Side chains and computed binding in a minibinder for a FAS1-like dehydratase

A histidine on an exposed strand marks the binding site on the target, a FAS1-like dehydratase domain-containing protein from Actinomycetes. The 71-residue starting minibinder pairs a strand with that target strand and lays two helices against the surface beside it. Every structure and binding outcome described here comes from computational prediction, not measurement.

Target sequence: MTGSPAPDVDLDSGQPWEVVVERGKIAEFAEAMLSDDPAYRGPGAIIPPTFLTSAARWAPPGVRVSVGFDRKRLLHGEQEYTFHGDLPAEGDVLTAVERVVDRFSKPGKRGGTMRFATVVTEYRNAAGELIAEAKATFIETAAKR

Starting binder: GKEVDVEAIAEEYKRIFGVENPSTLSIYAMFAAVSKAPDPEEPRDHLRVYSIRVRRGRDGRLSAEVEPEPR

A model of the two together, with the target as the first chain:
């Protein structure tokens, strides 16, 4: 009962991309938060913990995963950020990699199918240490006729 | 306590970053509302794991958890 390893359809992998933590981007993100905190501005500015929500905007085309859900029925159900140690600061360079780590379906309460996908993004520093993780759960609600 | 205006933050996110999906906007705005800058006078333990999670309940309302709490 042994054969070739099956493709891991639950672990769709993207390609790595570079995230440069730039002082101006930090300040722009703090503006979006309506924050005047000086920790986010000037030399040595640190990221707000949620800054990494913006990192995907700078990914080159084709490096991110796609869950394949209908955009009109897409619900962002859960988001988590985890940090291992100090928050990144301006000047840091991180490598981000996205993966689909889980997919499953459930019947909808009124018929149809609900689909679920979990995407993890790992952020590593130049030494290869895991600095942060983002985990997102997306739901495709059941289609209505 | 200070009242959090999640809708105002969501509008700023949309204006600055162009995020269009409403459920994603509301999650990002909740994150921004519950995030705090670290105290610069309090050393951080570089081995400490720190997480923020925002979850959408069945009623559509968001809740946030921060673990562990800052010292």
């Amino acid at each position: 009962m042994t054969g070739s390893p099956a493709p891991d359809v639950d672990l769709d992998s993207g390609q790595p991309w570079e995230v440069v933590v730039e002082r101006g981007k930090i300040a722009e993100f703090a503006e979006a938060m309506l924050s005047d905190d000086p920790a986010y501005r000037g030399p040595g500015a640190i990221i707000p913990p949620t800054f990494l929500t913006s990192a995907a905007r700078w990914a080159p085309p084709g490096v991110r995963v796609s869950v394949g859900f209908d955009r009109k029925r897409l619900l962002h159900g859960e988001q988590e950020y985890t940090f291992h140690g100090d928050l990144p600061a301006e000047g840091d360079v991180l490598t981000a990699v996205e993966r689909v780590v889980d997919r499953f379906s459930k019947p909808g309460k009124r018929g149809g199918t609900m689909r679920f996908a979990t995407v993890v993004t790992e952020y590593r520093n130049a030494a290869g240490e895991l600095i942060a993780e983002a985990k997102a759960t997306f739901i495709e609600t059941a289609a209505k006729r | 306590g200070k009242e959090v205006d999640v809708e105002a933050i969501a509008e700023e996110y949309k204006r600055i970053f162009g995020v269009e999906n409403p459920s994603t906007l509301s999650i990002y705005a909740m994150f921004a509302a519950v995030s705090k800058a670290p105290d610069p006078e309090e050393p951080r333990d570089h081995l400490r794991v720190y997480s923020i999670r925002v979850r959408r309940g069945r009623d559509g309302r968001l809740s946030a958890e921060v673990e562990p709490e800052p010292r």

Each step makes substitutions in the parent sequence, the best binder so far, and is compared with it. The parent changes only where stated. Residues belong to the binder unless marked as the target's.

What does Y28E+H46L do? In the second helix, Y28 rests against target T53 and H76, while H46 in the third shares a backbone hydrogen bond with target G85.

Result: Computed binding goes down sharply, and no reliable bound arrangement emerges. Replacing an interface ring with a charge may be costly, though this step cannot separate the two substitutions.

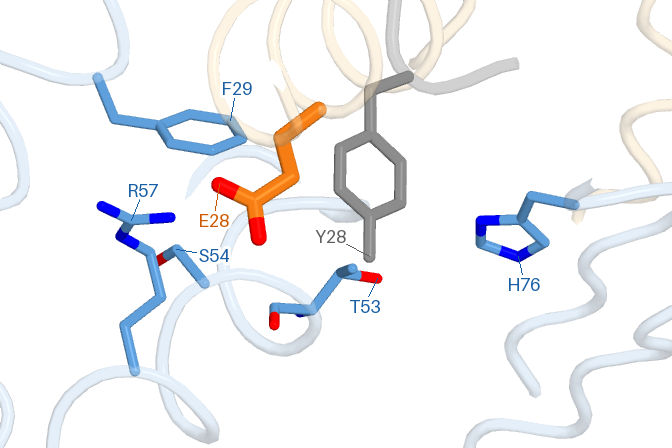
Y28E is shown with the old side chain in gray, the new in orange, and target F29, T53, S54, R57 and H76 in blue. These views use one predicted model apiece and draw its polar contacts as dashes; only those that persist from model to model count as bonds in the text.

How does Y28F+A37L fare? Y28 gives up only its hydroxyl, and A37, at the end of the same helix, touches target Y40 and hydrogen bonds to it through the backbone.

Result: There is a large drop in computed binding. F28 keeps the old contacts and adds target Q79, but L37 only grazes target Y40 and lacks the hydrogen bond. Either the missing hydroxyl or the bulkier leucine could be responsible.

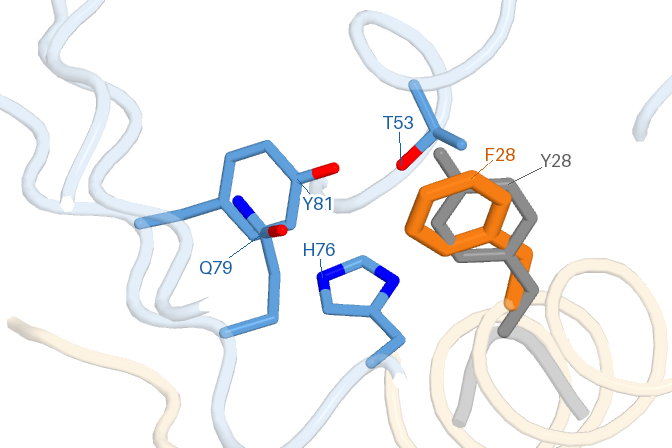
Y28F is shown with target T53, H76, Q79 and Y81.

What about Y28E alone, which replaces the ring lying against target T53 and H76?

Result: Computed binding goes far down, and the binder cannot be placed with confidence. This substitution is damaging enough by itself, probably because glutamate offers little packing surface and is costly to remove from water.

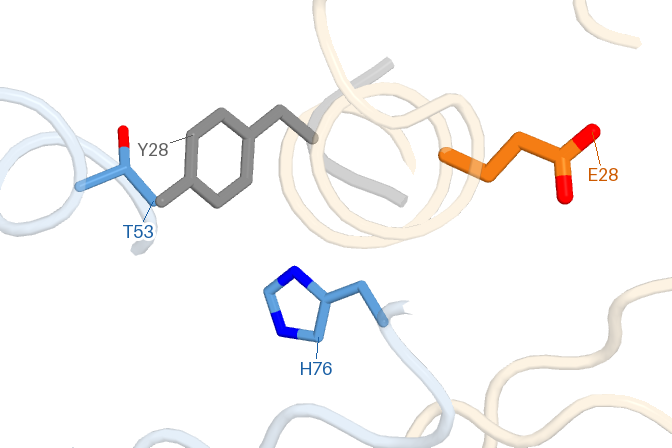
Y28E is overlaid near target T53 and H76.

What follows from I9F+I16L in the first helix? I9 contacts target M33 and L34, and I16 lies against target E28, E31 and A32.

Result: Computed binding falls steeply, leaving no dependable model of the complex. Both replacements are hydrophobic, which suggests that shape matters at one or both positions.

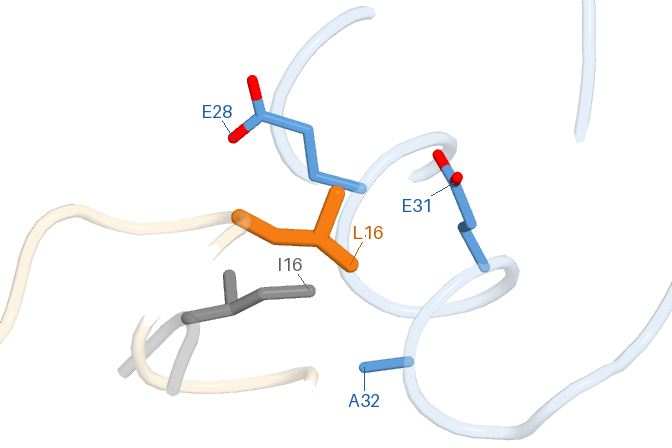
I16L appears beside target E28, E31 and A32.

What happens with P38L? This proline sits in the loop after the second helix and touches target I46 and L87.

Result: Computed binding goes up by a wide margin, and the variant becomes the parent sequence. L38 settles against target P49. F31 gains a backbone hydrogen bond to target T50 and contact with target T53, although A37 loses its bond to target Y40. Replacing the rigid proline plausibly lets the neighbouring helix reseat while supplying a nonpolar contact.

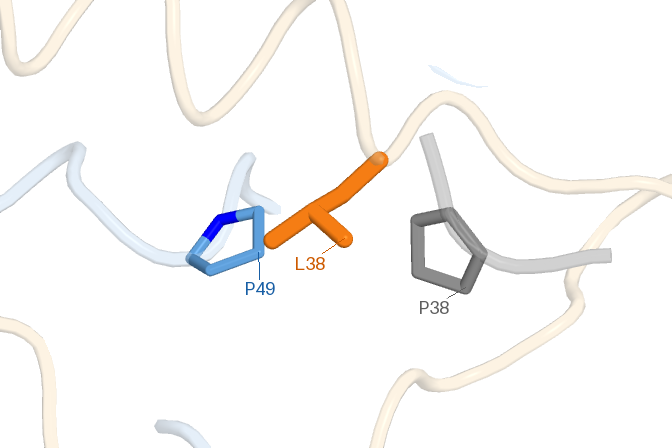
P38L is overlaid beside target P49.

How does A32N+R55M compare? A32 in the second helix lightly brushes target F29, M33 and T50, and R55 on the strand forms a salt bridge with target E78.

Result: The pair sends computed binding far down, with the binder's placement uncertain. A larger, polar residue may fit badly in the mostly nonpolar space at position 32, and methionine cannot form the salt bridge.

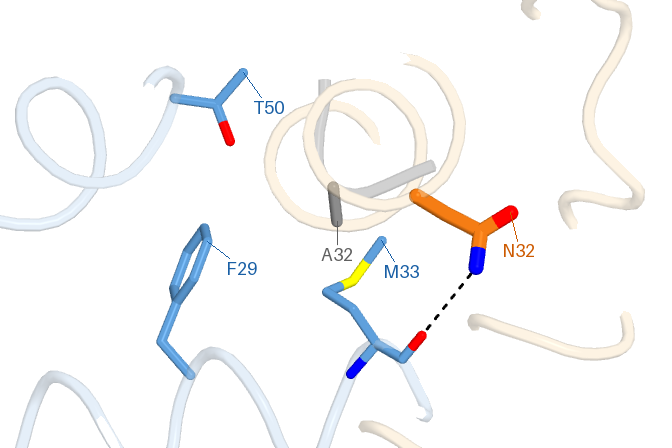
A32N is shown among target F29, M33 and T50.

What is the effect of I16N+G18E? I16 leans on target E28, E31 and A32, whereas G18 in the following loop has no consistent partner.

Result: Computed binding goes down heavily, and no trustworthy complex is predicted. Asparagine may forfeit the isoleucine's packing, or the loop may need glycine's flexibility.

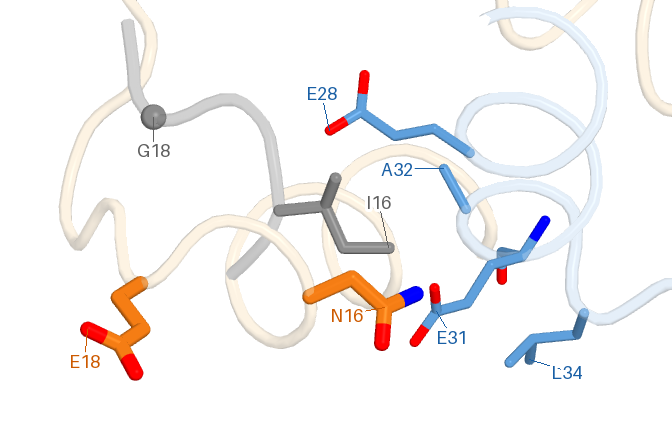
I16N+G18E is overlaid near target E28, E31, A32 and L34.

And R15V+I16K? R15 makes a salt bridge with target E31, one of the residues that I16 also touches.

Result: Down goes computed binding, by a large amount and without a reliable docking position. Lysine might seem suited to the nearby target glutamates, but it apparently cannot make up for removing both the arginine and the nonpolar isoleucine.

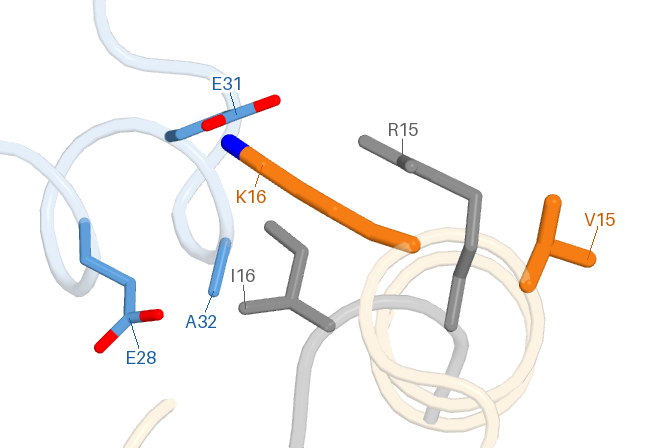
R15V+I16K is overlaid near target E28, E31 and A32.

What comes of G18E+S51L? G18 has no lasting target contact, and S51 on the strand only skims target E80, Y81 and T82.

Result: Computed binding drops sharply, and the bound geometry is unresolved. The sparse contacts do not explain this. Both steps containing G18E do poorly, hinting at a structural role for glycine, but neither isolates it.

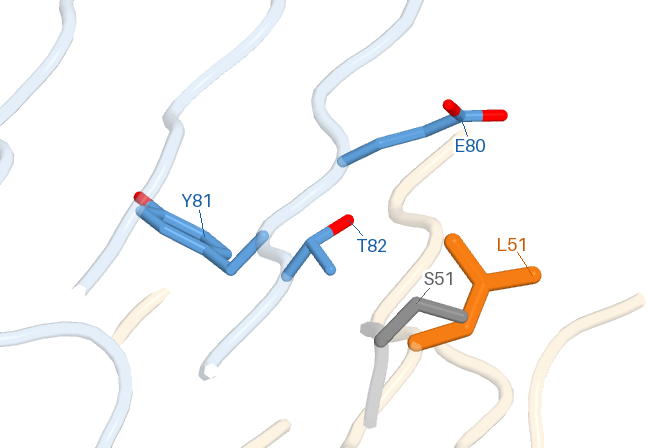
S51L appears with target E80, Y81 and T82.

Where does S23F+H46F lead? S23 in the second helix touches target L75 and H76 and hydrogen bonds to the latter's backbone. H46 has no regular partner in this parent.

Result: Computed binding goes down a long way. F23 makes no stable contact, though F46 reaches target P49 and L87. Losing the small serine's hydrogen bond may outweigh the added packing.

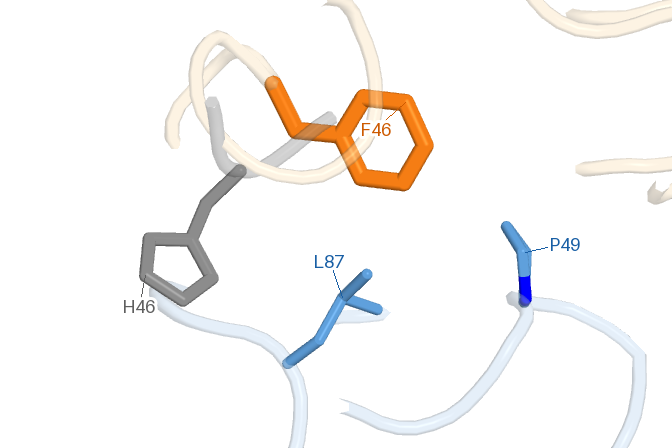
H46F is overlaid beside target P49 and L87.

What does F17Y+P43L change? F17 ends the first helix against target E28, F29, A32, S54 and R57, while P43 in the third helix has no persistent contact.

Result: Computed binding goes up, and both substitutions enter the parent sequence. Y17 retains the ring's contacts and adds a hydrogen bond to the backbone of target F29, while L43 meets target I46 and P49. The new bond, the extra nonpolar packing or both could account for the gain.

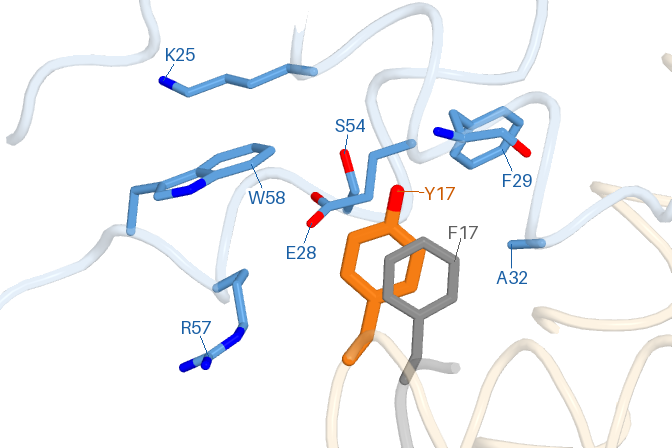
F17Y is shown with target K25, E28, F29, A32, S54, R57 and W58.

How does the strand respond to V54Q? V54 pairs with target Q79 through a backbone hydrogen bond.

Result: A steep fall in computed binding follows. Q54 keeps that bond, but I52 loses contact with target T50, and Y13 loses its bond to the backbone of target T53. Valine's compact, branched side chain favors strands and may help hold the binder in shape.

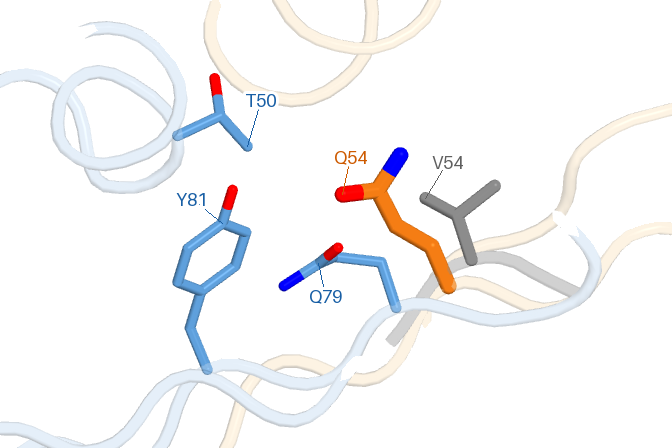
V54Q appears near target T50, Q79 and Y81.

What about S35G+R53E? S35 in the second helix touches target M33 and P48 and hydrogen bonds to target T50. On the strand, R53 forms salt bridges with target E78 and E80.

Result: Computed binding goes down greatly. G35 scarcely reaches the target, and E53 has no stable partner. The lost hydrogen bonds and a negative charge beside two target glutamates are both plausible causes.

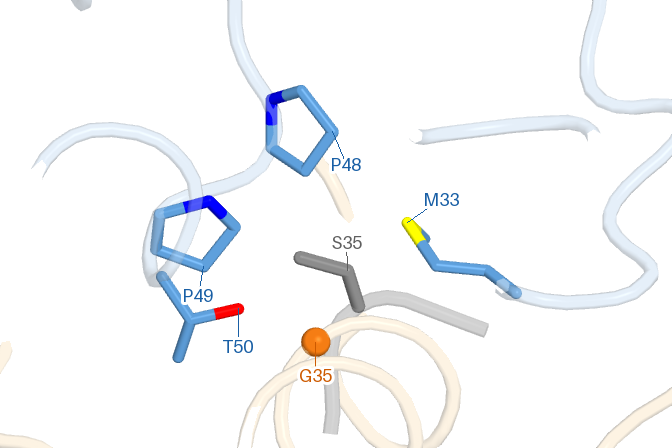
S35G is shown with target M33, P48, P49 and T50.

How does R15V+Y17R perform? R15 pairs with target E31, while Y17 lies among target E28, F29, A32, S54 and R57 and bonds to the target backbone.

Result: This pair takes computed binding far down. V15 loses the salt bridge, and R17 only brushes target S54 and R57. The first helix probably loses much of its grip.

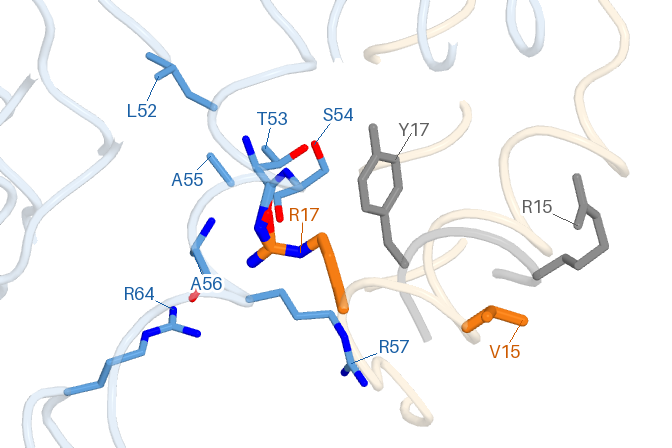
R15V+Y17R is shown with target residues including T53, S54, R57 and R64.

What happens with R48K+I52V on the strand? R48 just reaches target G85. I52 contacts target P49 and T50 and shares a backbone hydrogen bond with target Y81.

Result: Computed binding is essentially unchanged, so the parent sequence stays. K48 forms a salt bridge with target D86, while the shorter V52 loses target P49 but keeps its other partners. A gain and a loss may cancel, or both may be minor.

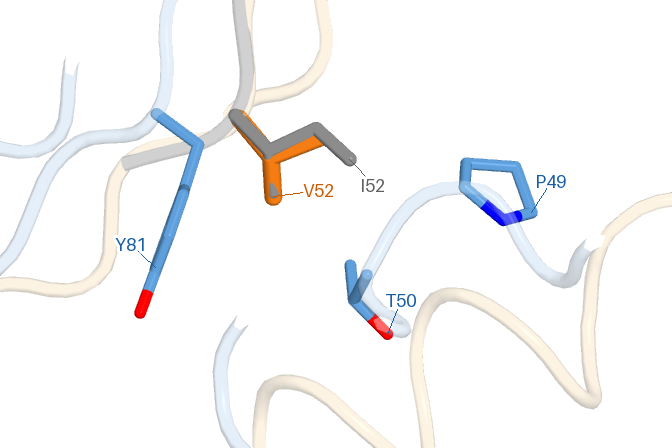
I52V appears beside target P49, T50 and Y81.

What does Y50K+R55K do on the same strand? Y50 meets target F83 through a backbone hydrogen bond, and R55 lies against target E78 in a salt bridge.

Result: Up goes computed binding, making this the parent sequence. K50 keeps the backbone bond, K55 touches target E78 without the salt bridge, and the binder's terminal R71 gains one with target D86. The local contacts do not clearly explain the gain, though added positive charge may suit this acidic stretch of the target.

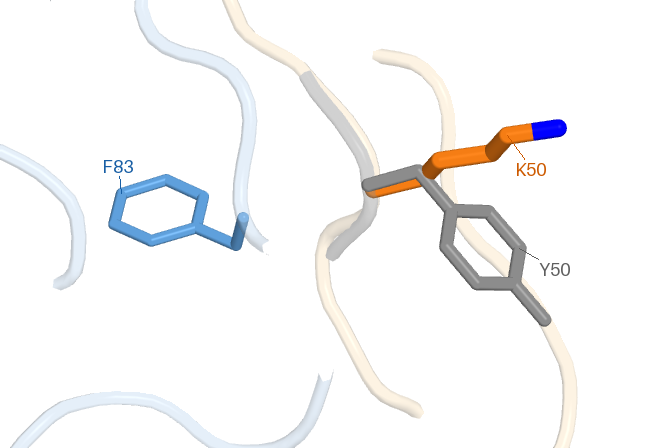
Y50K is shown beside target F83.

How does Y13T+V54N turn out? Y13 in the first helix rests on target F29 and hydrogen bonds to target T53, while V54 pairs with the backbone of target Q79.

Result: Computed binding goes down sharply. T13 only grazes target A32, and N54 loses the backbone pairing. Threonine seems too short to replace tyrosine, and asparagine is a poor strand former, so either may contribute.

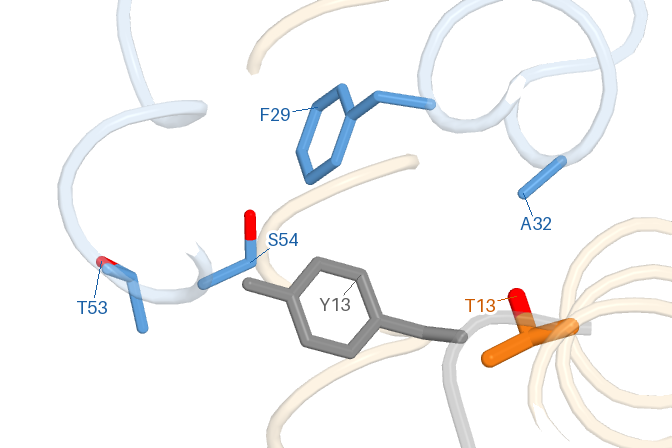
Y13T appears with target F29, A32, T53 and S54.

What does Y17R do alone? It replaces the ring that lies between target F29 and R57 and bonds to the former's backbone.

Result: The loss in computed binding is large. R17 hydrogen bonds to the backbone of target A32, but the ring's packing disappears and I9 loses target M33. Since phenylalanine and tyrosine both pack here, the site appears to prefer an aromatic ring to a flexible, charged chain.

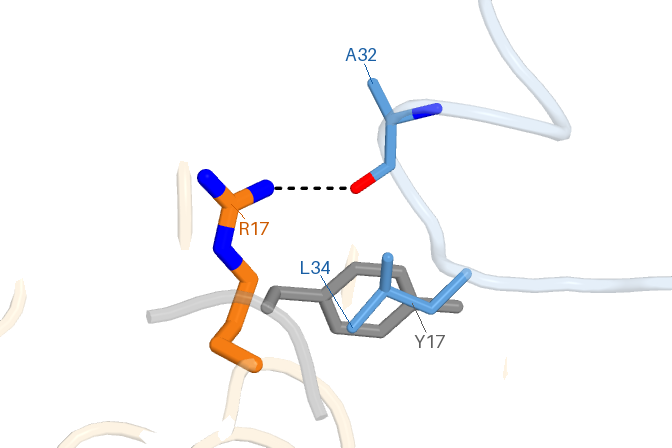
Y17R is overlaid near target A32 and L34.

What is the effect of R53N+V54Y? R53 lies along target E78 and E80, with a salt bridge to the former, and V54 pairs with target Q79.

Result: Computed binding goes far down. N53 touches only target E80. Y54 keeps the backbone bond and leans on target Q79, yet Y13 loses its hold on target F29 and T53. The missing charge or a shift caused by the bulky ring may be responsible.

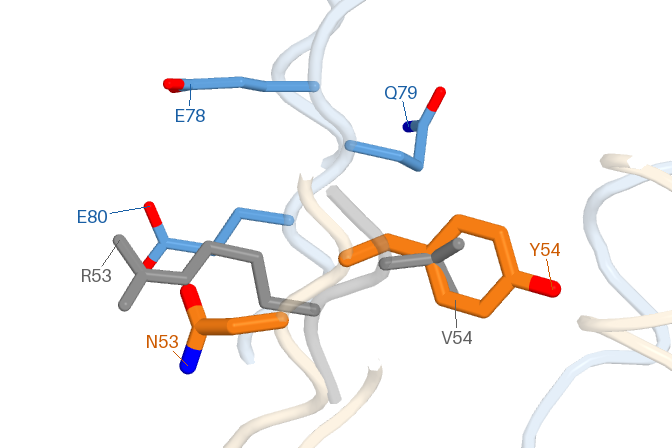
R53N+V54Y is shown with target E78, Q79 and E80.

The best design overall carries F17Y+P38L+P43L+Y50K+R55K. Its computed binding is far above that of the start, and its interface is predicted with confidence.

Final binder: GKEVDVEAIAEEYKRIYGVENPSTLSIYAMFAAVSKALDPEELRDHLRVKSIRVKRGRDGRLSAEVEPEPR

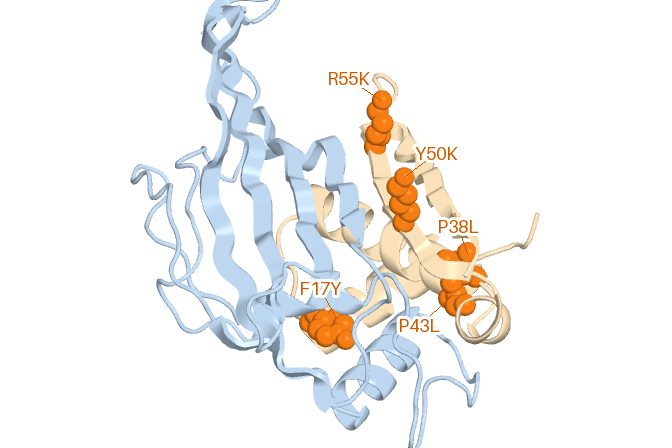
The whole final complex shows the target in pale blue and the binder in pale orange, with side chains that differ from the start as orange spheres.

Against the target's helices, the predictions favor aromatic rings at binder positions 13, 17 and 28, all tyrosines in the best design, alongside F31 and the branched, nonpolar I9 and I16. Near target P49 they favor leucine at position 38, the clearest single gain, and possibly at 43. Small serines at 23 and 35 supply hydrogen bonds to target H76 and T50.

Along the target's strand, the predictions favor intact backbone pairing, a compact valine at binder position 54, and positive side chains near target E78, E80 and D86. The clearest things to avoid are glutamate at 28, arginine at 17 and glutamine at 54. Paired substitutions also argue, less directly, against replacing I16 or G18, enlarging S23 or A32, and removing the charge of R15 or R53.